Researcher: Which surface does the binder cover? The target is a B30.2/SPRY domain-containing protein from Euteleosteomorpha, and the binder is an 80-residue minibinder.

Target: PTPISFLLLLNSAKIPILLQAKVYFCELEVDMNSVNRKLRLSDNDSRFSVGQEEQPYPDHPHRFQQCWQLMCRNAVTGRCYWEVEWKGGVLISLSYKGIGRRGNREDCRFGRNDQSWALECSDVFGLSAWHVNRETNIPPLSNSQRIGVFLDFLAGTLSFYCTSSETLVHLHTFSTTFTEPVYPGFGLWTGASVSLSLLTNSGKQTP

Starting binder: MSILDRAVELYSKLSKKLSELGQEKAKEEAEEKYEEYFKLVEKADEKNNPDKAQKAYQEFRKALRDILEKANDKLNKKSQ

Co-folded model of the target and the binder:
Amino acid sequence: PTPISFLLLLNSAKIPILLQAKVYFCELEVDMNSVNRKLRLSDNDSRFSVGQEEQPYPDHPHRFQQCWQLMCRNAVTGRCYWEVEWKGGVLISLSYKGIGRRGNREDCRFGRNDQSWALECSDVFGLSAWHVNRETNIPPLSNSQRIGVFLDFLAGTLSFYCTSSETLVHLHTFSTTFTEPVYPGFGLWTGASVSLSLLTNSGKQTP
Amino acid sequence: MSILDRAVELYSKLSKKLSELGQEKAKEEAEEKYEEYFKLVEKADEKNNPDKAQKAYQEFRKALRDILEKANDKLNKKSQ
């Protein structure tokens, strides 16, 4: 099977989707210079959580000063797929590098500006898609706390799914023209956590 | 599920979260918003005006989100 036909099969066919997704898995690496001081990284920088105390990260112009957010170091291009497990209240996002870093609201928060697109996952407010401060509430389709993210940069689509061991349930797709490199980003609220899934040699995903 | 059912569920979840955070003042604010918007949502639902009911629900949802965000900001300042 070719990589191009994989997503068409996700929408219309009964082929084992997770086996085909391996072609597009991307490993994400955090930009430590972006990380807000309330965020802690663990598990070889694959898990993000909110700490009670500020971390002693040095000053840096790219560091989010007030929003509890971080961005990844390398832009994602082409066709990329990654999975995220969430708890509490989080933003799972894609952003241009030029997003604001020093504010605490719209110009800096993922999904609240024209620089970023986000899926909000919340144990209180449920699932919502955000772009330009516009919320699209997503009805509950599953209780899964594992989200698959698929970027097709050239097609201009960013899609979110709930995943389970053998299925993907579509949640939302943003359609746009990306005019700059885009970077994954994550936002967290008090009590929240995010864990990135890794592709293993056996094809199993790390929890 | 009706707009009313969704509002009740949202309020219940927020109230529980605020209790877990020890934010009793925010819970009182949320209760006041719940009473205020519950009647508005109920009146819109009674008149079979689904656009007004949906708008009222979204305004209620935003008010509760603002309360939680302010409560979270207070926790951040105390940790400094």

Modeller: It covers a patch of loops and strands. Binder helix 1 lies against the target's Asp123, Val124 and Phe125, while helix 3 runs from Glu135 and Phe125 past Trp130 to Trp189, Thr190 and Trp68, with target arginines alongside. Every structure and effect here is computed, and no binding has been measured.

Researcher: With the starting design as our reference, is Leu10 to Tyr with Arg65 to Gln a gain-of-binding variant?

Modeller: No, it is predicted to lose a great deal of binding. In the reference, Leu10 on helix 1 rests against the target's Val124 and Phe125. Arg65 on helix 3 forms salt bridges with target Glu120 and Glu135 and lies against Phe125 and Trp130. The variant has no reliable docked position, so neither mutation can be singled out.

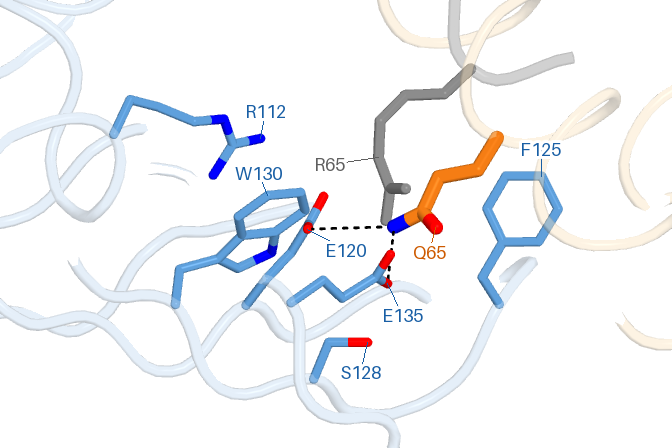
Arg65 to Gln near target Glu120, Phe125, Trp130 and Glu135, with the old side chain gray, the new one orange and target residues blue. These views use one predicted model apiece and draw its polar contacts as dashes; a bond that most other predictions lack is treated as absent in the text.

Researcher: True or false: the Leu75 to Asn variant binds less tightly than the reference.

Modeller: False; predicted binding is roughly equal. Leu75, late in helix 3, leans on the target's Thr190, which the polar asparagine only grazes. The binder's Leu68 picks up contact with target Phe125. The leucine at 75 seems to contribute little, though it stays in the reference.

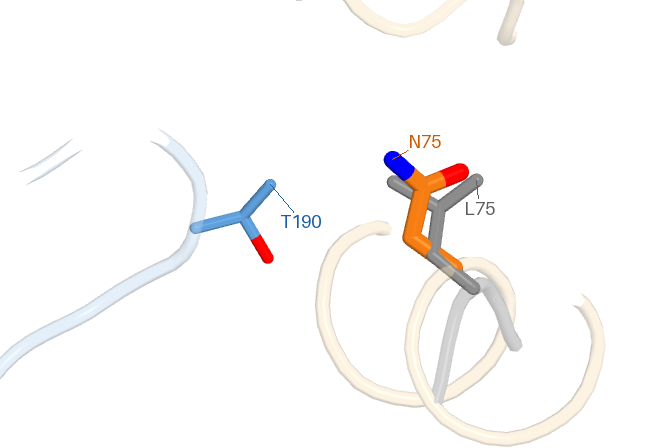
Leu75 to Asn beside target Thr190.

Researcher: True or false: Leu75 to Phe makes the binder weaker.

Modeller: False; modelled binding barely shifts. The ring keeps the contact with target Thr190 and also reaches Trp68, to no evident benefit. This position appears to accept quite different side chains, and the reference is unchanged.

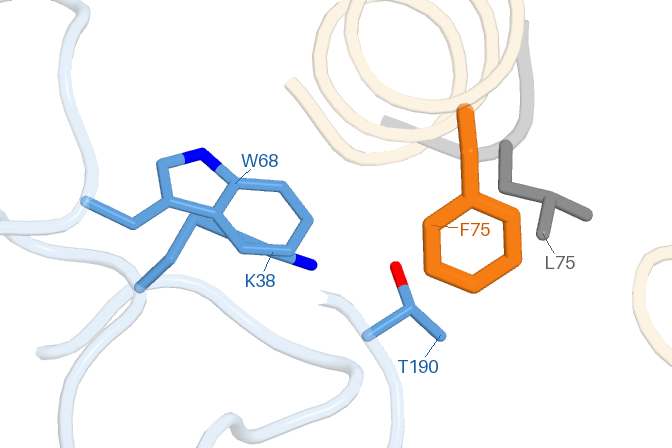
Leu75 to Phe with target Lys38, Trp68 and Thr190.

Researcher: Does Glu69 to Asn compromise binding?

Modeller: Yes, the prediction is plainly worse. Glu69, on helix 3, forms a salt bridge with the target's Arg105, whereas the neutral asparagine merely brushes Trp189. The binder's Asn72 also loses a hydrogen bond to target Thr190. I infer that this arginine-rich edge favors a negative charge, so Glu69 stays.

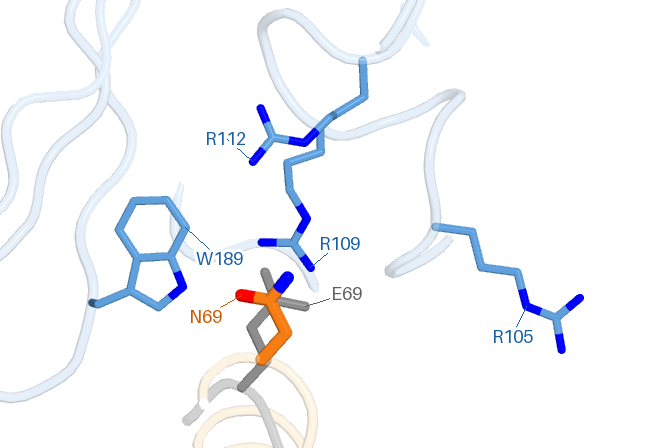
Glu69 to Asn near target Arg105, Arg109, Arg112 and Trp189.

Researcher: Is the variant with Lys17 to Glu and Ser79 to Val a better binder than the reference?

Modeller: No, they are predicted to be on par. On helix 1, Glu17 gives up the lysine's salt bridge with target Asp123 and most of its contact with Val124. At the end of helix 3, Ser79 hardly meets target Lys38, and valine finds no lasting partner. The salt bridge looks dispensable, and neither mutation is kept.

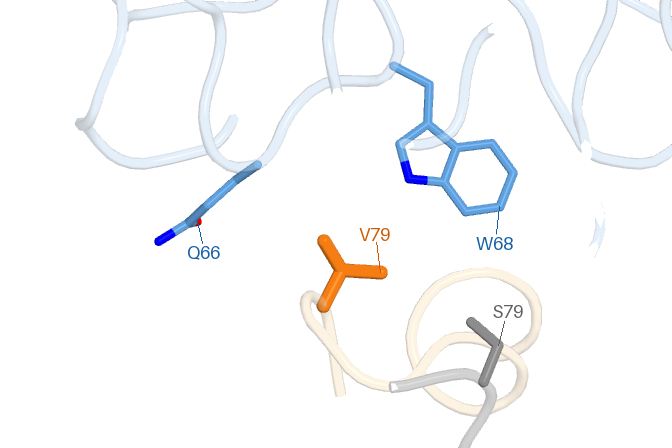
Ser79 to Val near target Gln66 and Trp68, with the old binder superimposed on the new pose.

Researcher: Should Leu10 to Asn count as a gain of binding?

Modeller: No, the computed effect is neutral. Asparagine trades packing against the target's Val124 and Phe125 for a hydrogen bond to the Val124 backbone. Elsewhere, binder Leu14 leaves Val124 and binder Glu69 gains a hydrogen bond to target Trp189. The new polar contacts may offset the lost packing. The reference keeps Leu10.

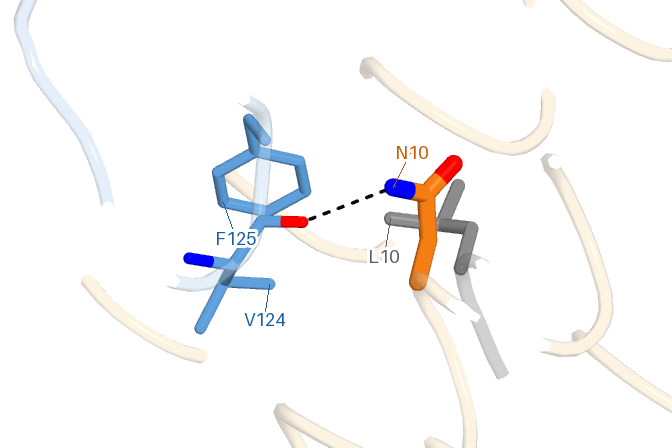
Leu10 to Asn beside target Val124 and Phe125.

Researcher: True or false: Leu10 to Phe with Asn76 to Ile binds less tightly than the reference.

Modeller: True, it is predicted to bind much less tightly. Phe10 touches the target's Phe125 but no longer Val124. On helix 3, Ile76 keeps the asparagine's contact with target Trp68 and adds Gln66. These contacts hardly explain so large a drop. A ring at position 10 is a suspect, since the tyrosine variant also fares badly, but both carry a second mutation.

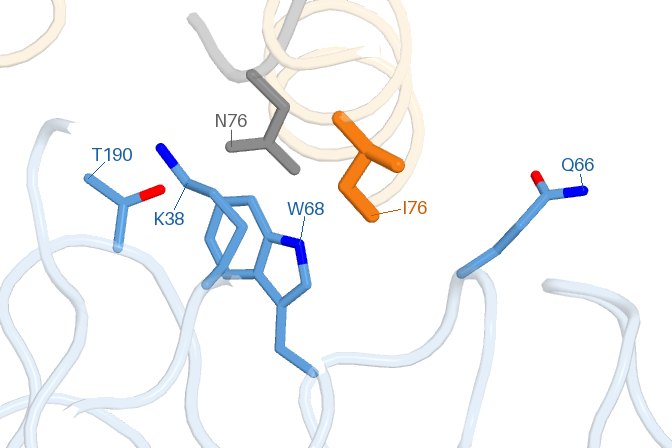
Asn76 to Ile among target Lys38, Gln66, Trp68 and Thr190.

Researcher: True or false: Asn72 to Glu weakens the binder.

Modeller: False, it is predicted to become stronger, and this variant becomes the reference. On helix 3, both residues lie against the target's Trp189 and hydrogen-bond to the side chain and backbone of Thr190. Glutamate gives up contact with target Trp68 and packs against Thr190 instead. Its longer reach and charged hydrogen-bond acceptor may suit that loop better. Binder Lys17 also moves from target Asp123 and Val124 to the Thr190 backbone.

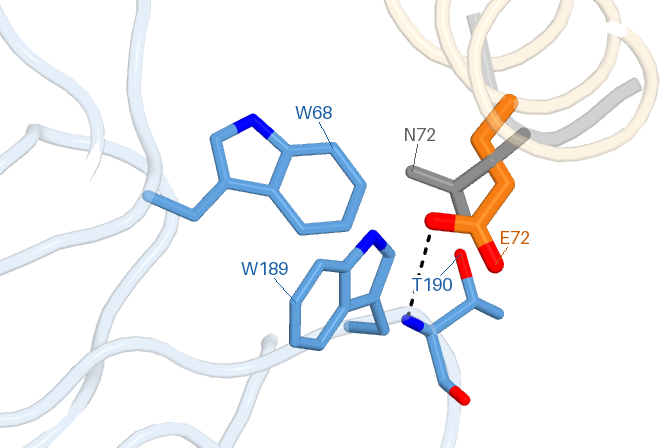
Asn72 to Glu with target Trp68, Trp189 and Thr190.

Researcher: Does Leu10 to Phe alone compromise binding relative to this reference?

Modeller: Yes, severely, according to the prediction. Like leucine, the ring contacts the target's Val124 and Phe125, and the only contact lost is a distant hydrogen bond from binder Ser79 to target Lys38. That explains little, but the mutation is now isolated. Since asparagine is tolerated and every aromatic variant here suffers, I infer that a ring is too bulky for the helix to sit well.

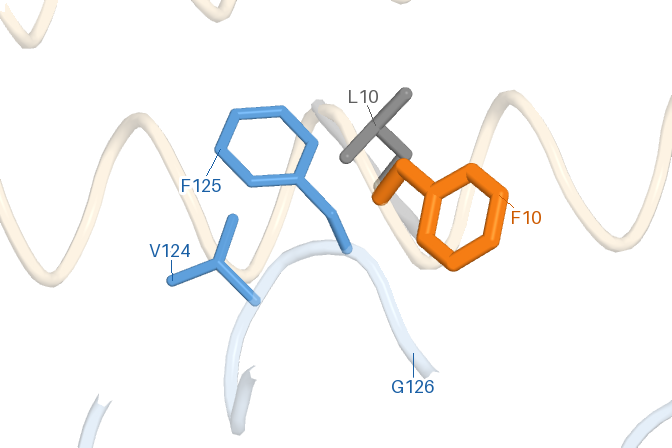
Leu10 to Phe against target Val124, Phe125 and Gly126.

Researcher: Does Leu64 to Pro with Gln80 to Met give a better binder?

Modeller: No, the two designs are modelled as about equal, so the reference stands. Pro64 keeps the leucine's contact with target Phe125, although proline ordinarily strains a helix. At the binder's tail, Met80 loses the glutamine's hydrogen bond to target Glu54. Binder Glu72 loses its bond to the Thr190 backbone, while binder Lys17 and Arg61 gain packing on Val124 and Asn137, perhaps in compensation.

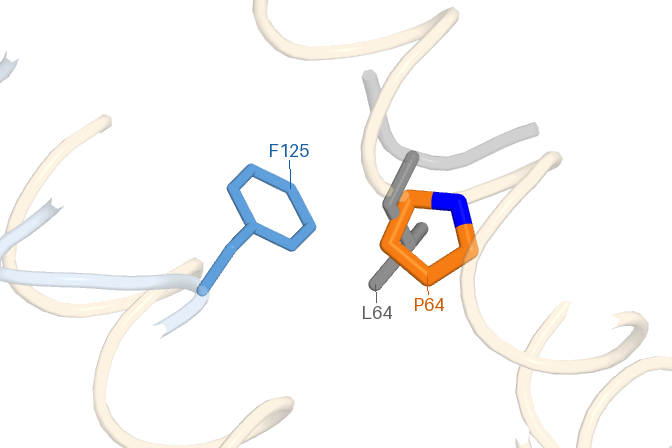
Leu64 to Pro beside target Phe125.

Researcher: Is Lys13 to Ala with Tyr57 to Arg a gain-of-binding variant?

Modeller: No, it loses predicted binding and is set aside. Ala13, on helix 1, still touches the target's Val124. Arg57, on helix 3, hydrogen-bonds to target Asn137, which the tyrosine only skims. However, binder Glu72 loses its hydrogen bonds to Thr190, and binder Ser79 its bond to Lys38. Loosening that end may outweigh the new bond, though either mutation could be responsible.

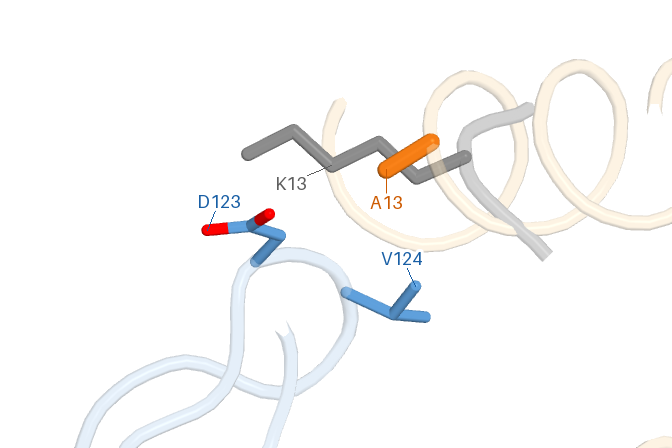
Lys13 to Ala near target Asp123 and Val124.

Researcher: True or false: the Asn76 to Ala variant binds less tightly than the reference.

Modeller: False; expected binding is much the same. Alanine still rests on the target's Trp68, while binder Lys17 gains contact with Val124 and binder Arg61 a hydrogen bond to Asn137. A small side chain seems sufficient here, but Asn76 is retained.

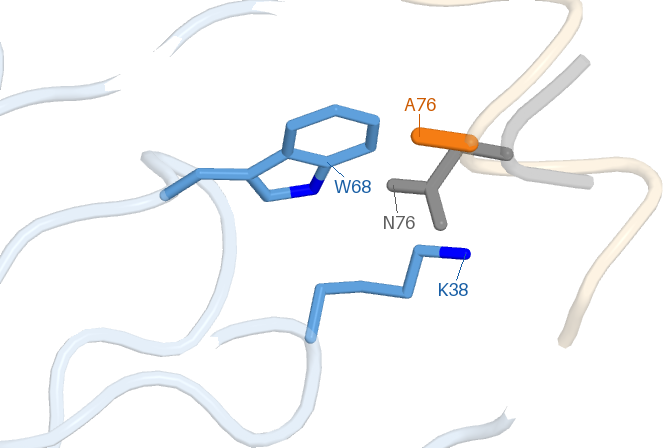
Asn76 to Ala near target Lys38 and Trp68.

Researcher: True or false: Leu68 to His with Glu69 to Asp makes the binder weaker.

Modeller: False, it is modelled as stronger, and both mutations enter the reference. In the middle of helix 3, Leu68 scarcely reaches the target's Phe125, whereas the histidine ring lies against both Phe125 and Trp189. Glu69, in the previous reference, pairs with target Arg105, Arg109 and Arg112. The shorter Asp69 keeps Arg112 and packs on Trp189, while binder Asp73 takes up Arg109. Better aromatic packing with the charge preserved could explain the gain, but the credit cannot be divided.

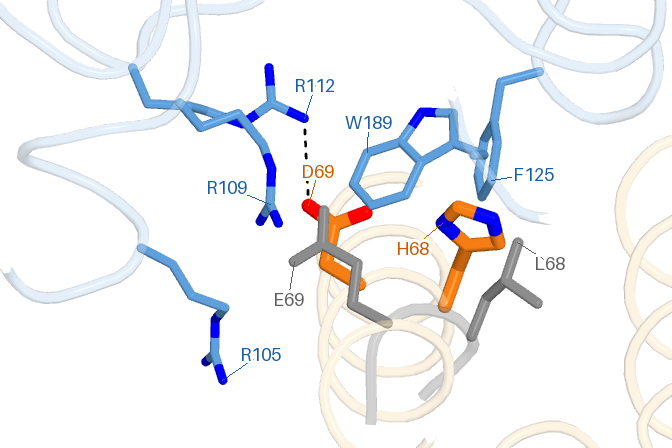
Leu68 to His and Glu69 to Asp with target Arg105, Arg109, Arg112, Phe125 and Trp189.

Researcher: Does Lys17 to Ala with Arg61 to Met compromise binding?

Modeller: Yes, predicted binding falls, so neither is kept. Ala17 loses contact with the target's Val124. On helix 3, Arg61 forms a salt bridge with target Glu135 and hydrogen-bonds to Ser128, Asn137 and the Phe125 backbone. Methionine has neither the charge nor the donors for this and makes only glancing contacts. That is the likelier cause, given the earlier tolerance at position 17, but it is not isolated.

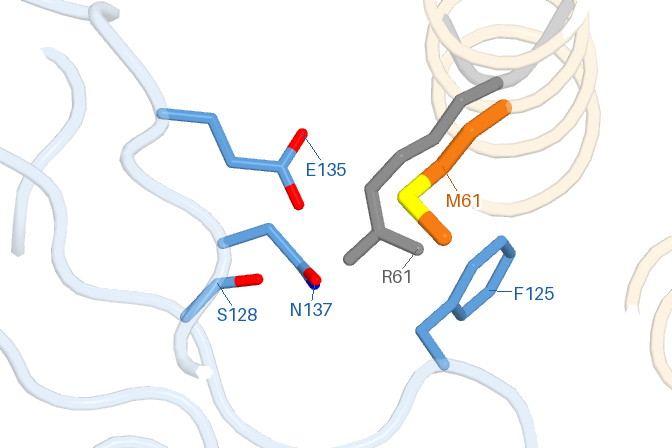
Arg61 to Met with target Phe125, Ser128, Glu135 and Asn137.

Researcher: Is the version with Leu21 to His and Asn76 to Asp the better binder?

Modeller: No, the predictions put them level, and the reference stays. His21, on helix 1, touches the target's Thr190 as leucine does. Asp76 keeps the asparagine's hydrogen bond and packing with target Trp68, but swaps a bond to the Gln66 backbone for a salt bridge with Arg105. Binder Asp69 also leaves Trp189, so gains and losses may cancel.

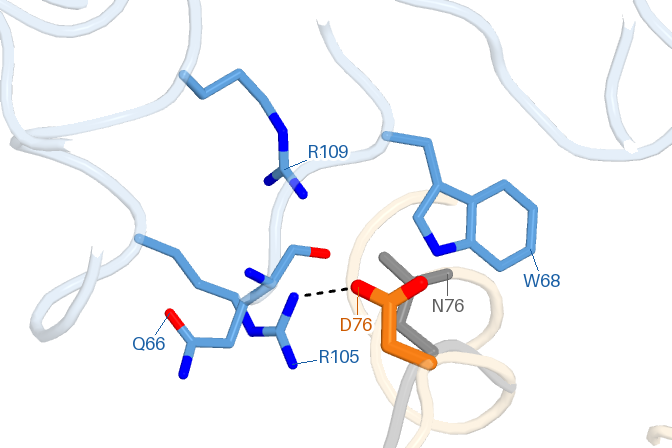
Asn76 to Asp among target Gln66, Trp68, Arg105 and Arg109.

Researcher: Should Arg65 to His be considered a gain-of-binding variant?

Modeller: Yes, it gains predicted binding and becomes the reference. Arginine pairs with the target's Glu120 and Glu135 but sits close to the like-charged Arg112. Histidine hydrogen-bonds to Glu120 and packs against it, Phe125 and Trp130. A mostly neutral ring probably relieves the repulsion while suiting its aromatic neighbors. On helix 1, Lys13 gains a hydrogen bond to the target's Asp123 backbone, and Leu14 reaches Phe125.

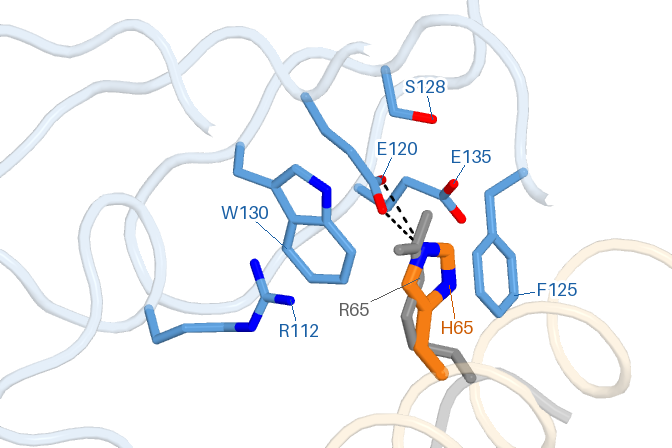
Arg65 to His among target Arg112, Glu120, Phe125, Trp130 and Glu135.

Researcher: Which design is best overall?

Modeller: This latest one, carrying Arg65 to His, Leu68 to His, Glu69 to Asp and Asn72 to Glu. Its interface is modelled with confidence, and it is predicted to bind far better than the starting design.

Final binder: MSILDRAVELYSKLSKKLSELGQEKAKEEAEEKYEEYFKLVEKADEKNNPDKAQKAYQEFRKALHDIHDKAEDKLNKKSQ

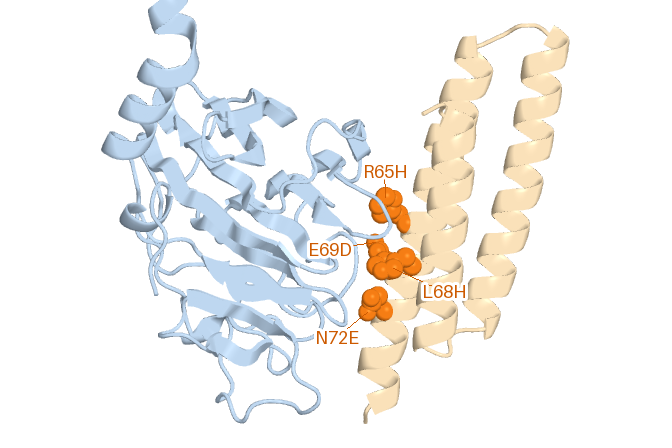
The final complex, with the target pale blue, the binder pale orange and side chains that differ from the start as orange spheres.

Researcher: What does this target want from a binder?

Modeller: The predictions favor an interface carried by helix 3. They favor arginine at 61 for the polar cluster around target Glu135, histidine at 65 against Glu120 and Trp130, and glutamate at 72 bonded to Thr190. They also favor histidine at 68, against target Phe125 and Trp189, paired with aspartate at 69 facing the arginines. On helix 1, a modest side chain such as leucine suits position 10, beside target Val124 and Phe125. Binder positions 75 and 76 look more forgiving.

The predictions argue against an aromatic ring at 10, removing the negative charge at 69 and, less certainly, replacing the arginine at 61 or placing a positive charge at 65, next to the target's Arg112.